The target is small ribosomal subunit protein uS8 from Cutibacterium acnes: MTMTDPIADMLTRLRNANQAYHDQTSMPHSKIKAGIAGILKSEGYIADYKVNEPKEGEVGKTLTLTLKYGENRERSIAGVRRISKPGLRVYAKSTALPKVLGGLGIAIISTSQGLLTDKQAHEKSVGGEVLAYVW

The starting binder is a nanobody (VHH): QWQLVESGGGLVQAGGSLRLSCTASGRTSSNYFDGWYRQTAGNEREWVAFIFSSGSLKYADSVKGRFTISRDNAKNTVYLQMNSLKPEDTAVYYCARIRLTPDGPGFDFYWGQGTPVTVSS

Co-folded model of the target and the binder:
């Protein structure tokens, strides 16, 4: 069986690692996954990410996320949800961009100007495909 | 599915304190968040504080260090302790109970009726 939603796989790995209090989680790299990781880092949901070159004999690069926990083992990520899926794409116009929990969380949007948060997309007056919510 | 009733609002001078309460009735699952929002005339409701099922807390920057959200599970009640109140905290305060929509991209919000808070200078 082929992987039908690599972004959903990324979010599931992140959710599982977060629930288990792991320091890191890894997955096959792609440009879109690295872009999502960049937003997660800049918004404070993960501490860092790294793209590793393949080792001898390996195919493709590896993306590793370093998870972020606060004092008393508090998770920086309270939840994640995949929104647009290969079988059912979800788009939002610049005038109707989603707000996650009234602005507490973010929506990650694929736009003509790259991957943006709902706030950034609003500021730039662009819409796009709603990839995921994070809060 | 839930009915929420707020209380504790009123008139207070700047620098004062109020404690808001929100009591939920109805059958409760473990898959929900509780939060406080506020709204001024002509503006959208804005989030103030959340308590997640895990016990994790989040606060809006404008209220950090002054407001505290807490929950008493035995009473099915969520509190918002508001200290060092400022005139800009004047709003109608709403509690919300929130659940991920099972079949769609969103959240189901269950709102209280609202409790007015006025902070005079």

The site on uS8 combines a largely hydrophobic loop, K99 to L104, with strand residues A78, R81, Y133 and W135. From the nanobody framework, Y37 hydrogen-bonds to the backbone of target L101, E44 pairs with target K99, and W47 covers target G103 and L104. Binder F33 in CDR1, F50 and F52 in CDR2, and F107 and F109 in CDR3 lie against the nonpolar surface, while the middle of CDR3 runs past target R81 and I83. Numbering is sequential along each chain and follows no antibody scheme. All structures and outcomes here are computed, and only experiments could confirm them.

The first variant, G104D/F107W, is level with the starting design in the prediction. Tryptophan touches the same target residues as phenylalanine (V100, L101, Y133 and W135), and binder D104 keeps the backbone hydrogen bond to target R81. The patch appears to accept a larger aromatic ring, and the start remains the running best.

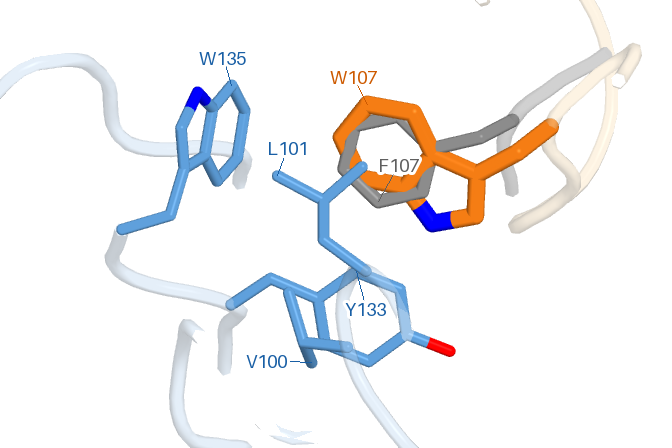
F107W beside target V100, L101, Y133 and W135, with the old side chain gray, the new one orange and target residues blue. Only one of the repeated predictions is pictured each time, with dashes for its possible hydrogen bonds; some don't hold up in repeat predictions, and the text doesn't count them.

P102A/D103T/P105V, all in CDR3, leaves the modelled interface about as good as before. Binder positions 102 and 103 only graze target R81 to begin with. Valine at 105 exchanges proline's contact with target I83 for one with V90 and a backbone hydrogen bond to Y133, without net benefit to the variant.

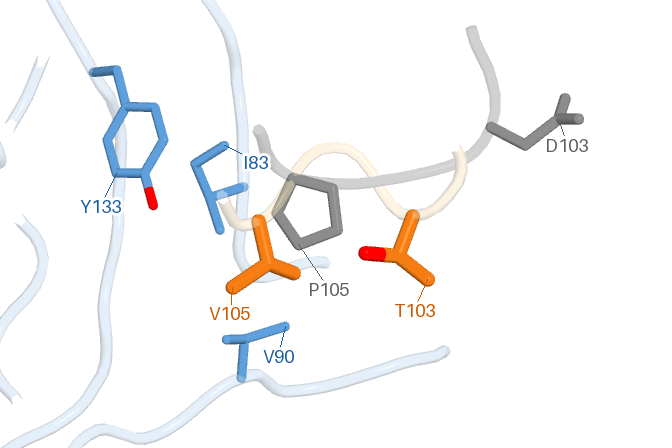
P105V and D103T with target I83, V90 and Y133.

S56R/F107L comes out far behind in the prediction. No reliable pose is obtained, so the new contacts cannot be read. Binder S56 has no stable partner to lose, whereas F107 spans a hydrophobic patch that leucine may fill poorly, but the added arginine could also be responsible.

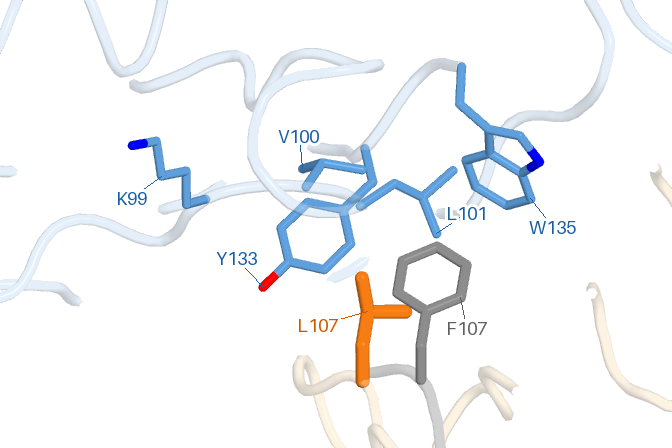
F107L with target K99, V100, L101, Y133 and W135.

With G104A/F107D, the modelled interface deteriorates. Aspartate keeps none of the packing of binder F107, as expected of a short, charged group offered a nonpolar surface. Alanine at 104 also loses the backbone hydrogen bond to target R81, so the cost may be shared.

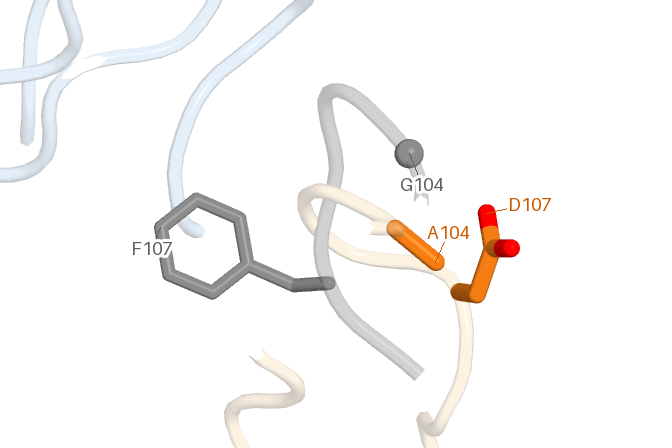
F107D and G104A, with the old binder laid onto the new pose.

I98H/P102D makes little difference to the prediction. Histidine rests on target L101 as isoleucine does, and aspartate finds no lasting partner. Binder T101 gains a hydrogen bond to target R81, perhaps offsetting the contacts that binder F33, Y37 and F107 lose with target W135, L101 and Y133, respectively.

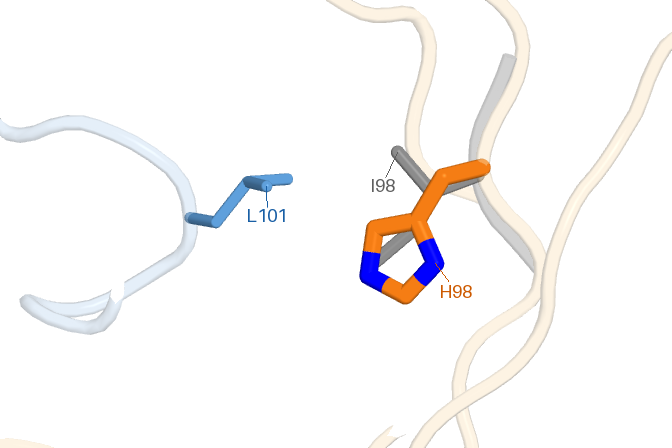
I98H with target L101.

I98F/T101W falls behind the running best in the prediction. Both positions keep their contacts, 98 with target L101 and 101 through its backbone with target R81. Binder Y37 now touches target G102, but binder F107 loses target W135, suggesting that the added bulk disturbs how CDR3 sits.

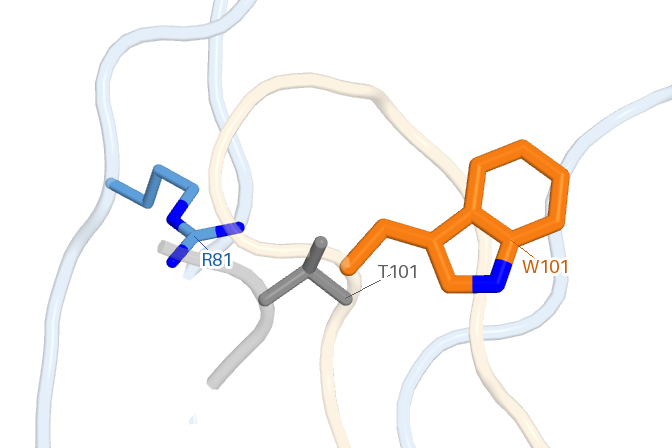
T101W with target R81.

For S56N/L57T in CDR2, the prediction is essentially unchanged. Asparagine forms a hydrogen bond to the backbone of target R75 that serine lacks, and position 57 still only brushes target E74. The extra bond brings no evident advantage here, and the start remains the running best.

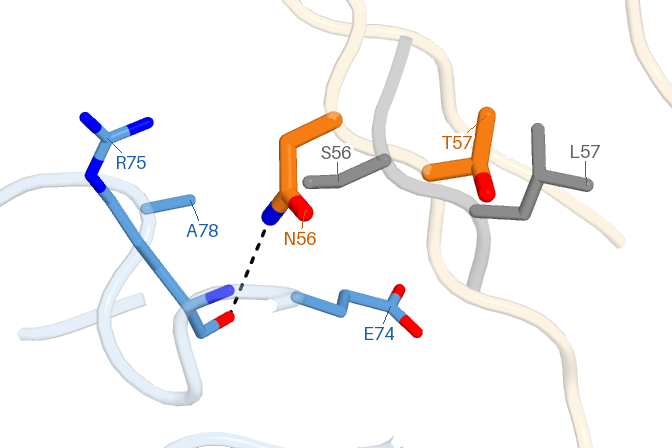
S56N and L57T with target E74, R75 and A78.

The modelled interface deteriorates sharply with S56H/L57N/K58W. Binder K58 originally lies against target L104, and a bulky tryptophan may not fit in its place. With three neighbours changed together and no dependable pose, the cause stays unresolved.

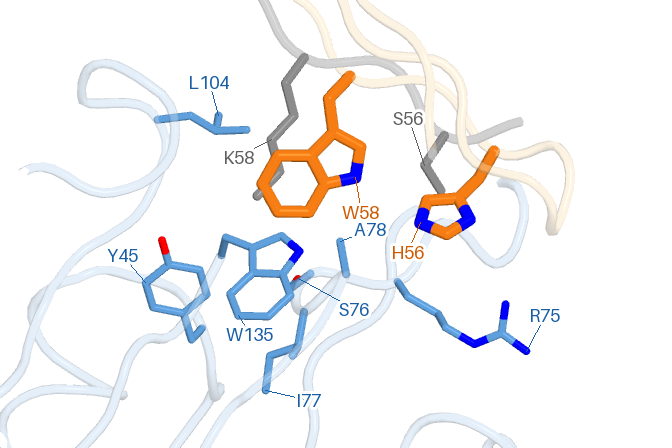
K58W and S56H with target Y45, R75, S76, I77, A78, L104 and W135.

P105R comes out ahead in the prediction and becomes the running best. Arginine retains the packing against target I83 and adds a backbone hydrogen bond to target Y133, plausibly because replacing proline frees a backbone amide. Meanwhile binder L100 loosens from target R81 and W135, and binder T101 loses its bond to R81. The earlier valine at 105 makes the same Y133 bond in a variant that gains nothing, so the long arginine side chain may matter too, although these contacts do not show how.

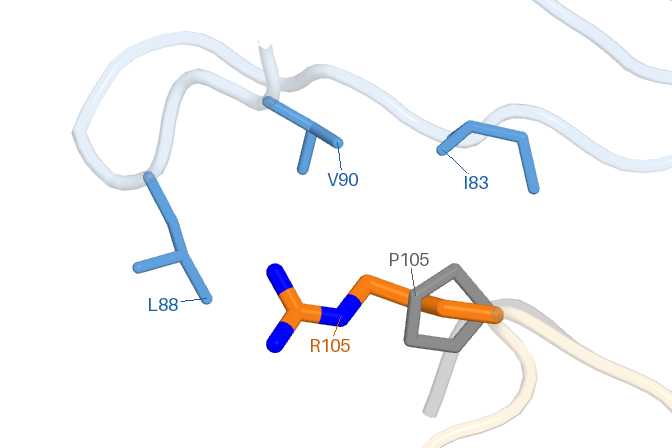
P105R with target I83, L88 and V90.

Added alone to this new running best, S56N ties with it in the prediction. Where serine has no stable contact, asparagine lies against target R75 and hydrogen-bonds to its backbone. Such a bond may do little more than replace one to water, and the edit is not kept at this step.

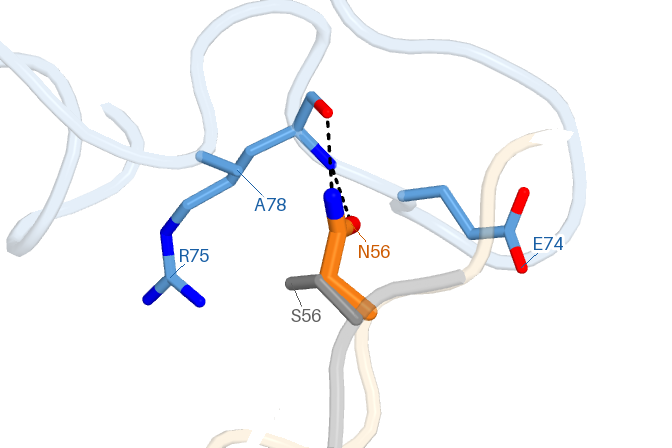
S56N with target E74, R75 and A78.

F50V/F52P/G104E comes out behind in the prediction. Valine at 50 keeps target L104 but no longer reaches L101, and proline at 52 gives up target A78, L104 and W135 altogether. Binder E104 forms a salt bridge with target R81, and binder L100 regains its packing there, but the loss of aromatic coverage probably outweighs both.

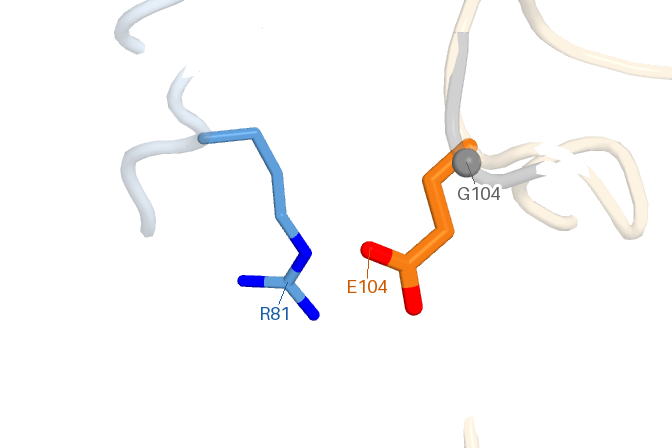
G104E with target R81.

F50R/F107M falls far behind in the prediction. The binder can no longer be placed with confidence. Both edits remove rings that cover target L101, and arginine brings a charge to a position facing target leucines, so either could undermine the hydrophobic centre of the interface.

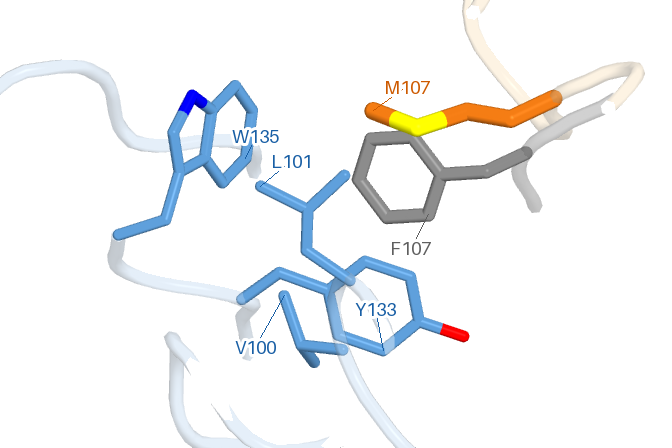
F107M with target V100, L101, Y133 and W135, the variant laid onto the earlier design's pose.

With S54D/L100E/G104E, the modelled interface improves. Binder position 54, previously without a partner, now forms a salt bridge with target R75. Positions 100 and 104 go from marginal contact to salt bridges with target R81, and binder E100 also lies against target W135. Matching these arginines with acidic side chains while the aromatic residues stay in place is the likely benefit, although no single edit can be credited. All three join P105R in the running best.

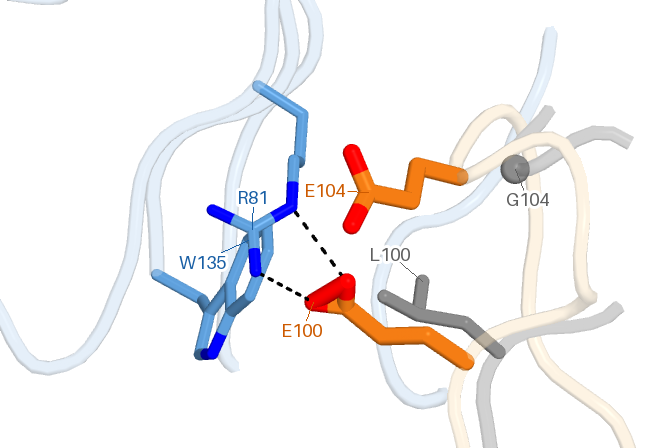
L100E and G104E with target R81 and W135.

F52I/R105Y/G106F makes the modelled interface deteriorate markedly. Isoleucine at 52 holds target A78 but loses L104 and W135. In the running best, binder R105 packs against target I83 and L88 and hydrogen-bonds with I83 and Y133, and tyrosine keeps only the I83 packing. Binder F106 hardly reaches the target, and binder E104 trades its salt bridge with target R81 for a backbone hydrogen bond. Several of these losses probably contribute.

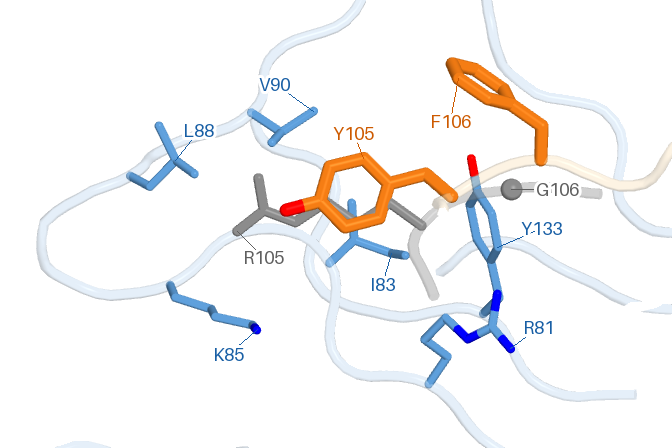
R105Y and G106F with target R81, I83, K85, L88, V90 and Y133.

S56N/I98V moves ahead in the prediction, and both edits are carried forward. Asparagine again rests on target R75 and bonds to its backbone, while the shorter valine nearly withdraws from target L101. Because S56N alone is neutral on an earlier background, the gain may come from relieved crowding at 98, from the presence of binder D54 near N56, or from the combination. The contacts do not decide among these.

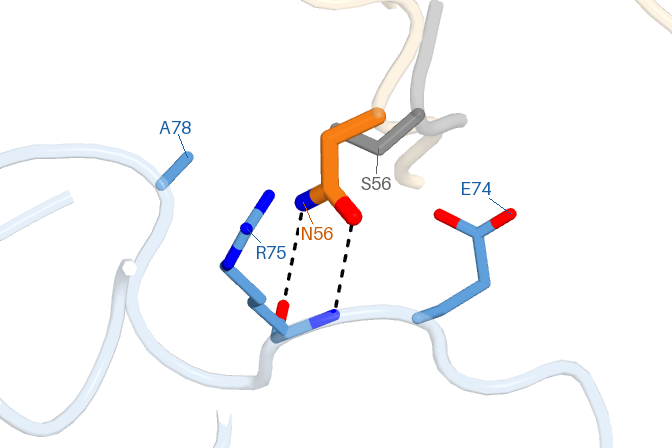
S56N with target E74, R75 and A78.

L57G/E104K/R105E comes out far behind in the prediction. Lysine at 104 loses the salt bridge and packing with target R81, whose positive charge should repel it. Glutamate at 105 keeps only the I83 packing from an arginine network that spans target I83, L88, V90 and Y133. In CDR2, glycine loses the backbone hydrogen bond of binder L57 to target E74, and binder N56 shifts its packing from target R75 to E74.

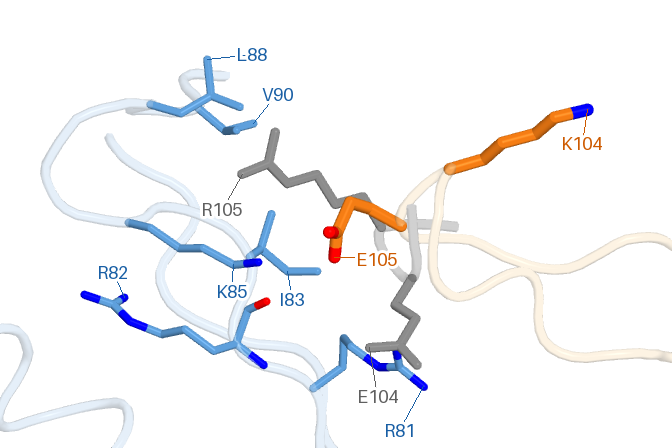
R105E and E104K with target R81, R82, I83, K85, L88 and V90.

With F107A alone, the modelled interface deteriorates severely. A methyl group does not replace the ring's contacts with target V100, L101, Y133 and W135, and the pose shifts. Binder E100 loses target R81 and W135, and binder N56 loses its packing on target R75. This isolated edit suggests that F107 both covers its own patch and holds the binder in position for contacts elsewhere.

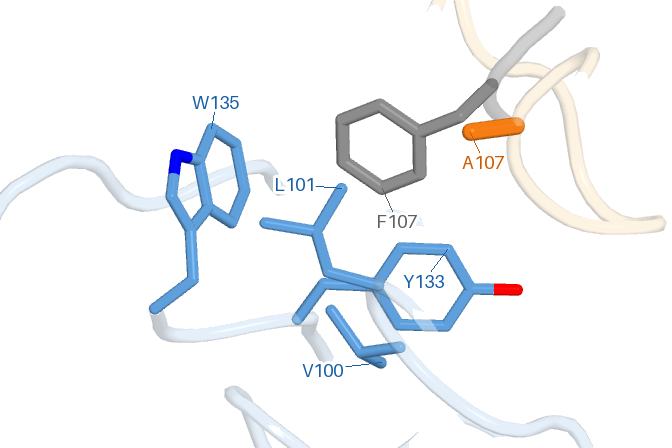
F107A with target V100, L101, Y133 and W135.

The best design overall carries S54D/S56N/I98V/L100E/G104E/P105R and comes out far ahead of the start, with a confidently predicted interface: QWQLVESGGGLVQAGGSLRLSCTASGRTSSNYFDGWYRQTAGNEREWVAFIFSDGNLKYADSVKGRFTISRDNAKNTVYLQMNSLKPEDTAVYYCARVRETPDERGFDFYWGQGTPVTVSS

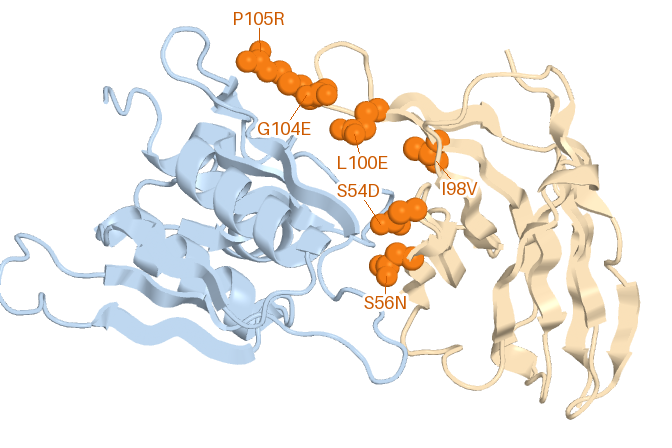
The whole final complex, with the target pale blue, the binder pale orange and the side chains that differ from the start as orange spheres.

Against this site, the predictions favor an aromatic centre surrounded by matched polar contacts. Binder position 107 calls for a large ring over target V100, L101, Y133 and W135, either phenylalanine or, apparently, tryptophan. Binder F50 and F52 extend that coverage to target L104 and A78, although the evidence for them comes from combined edits. Binder F33, Y37, E44, W47 and F109 also contact the target but are never varied.

At the rim, the favored design places acidic side chains at binder 100 and 104 for target R81, and at binder 54 for target R75. Arginine at binder 105 reaches along target I83, L88 and V90 despite the like charge of nearby K85, and asparagine at 56 is favored together with valine at 98. The predictions argue most clearly against a small side chain at 107. They also caution against combinations that remove the CDR2 rings, put charge on the hydrophobic patch, face target R81 with lysine, or add bulky aromatics at binder 58, 98, 101 or 106.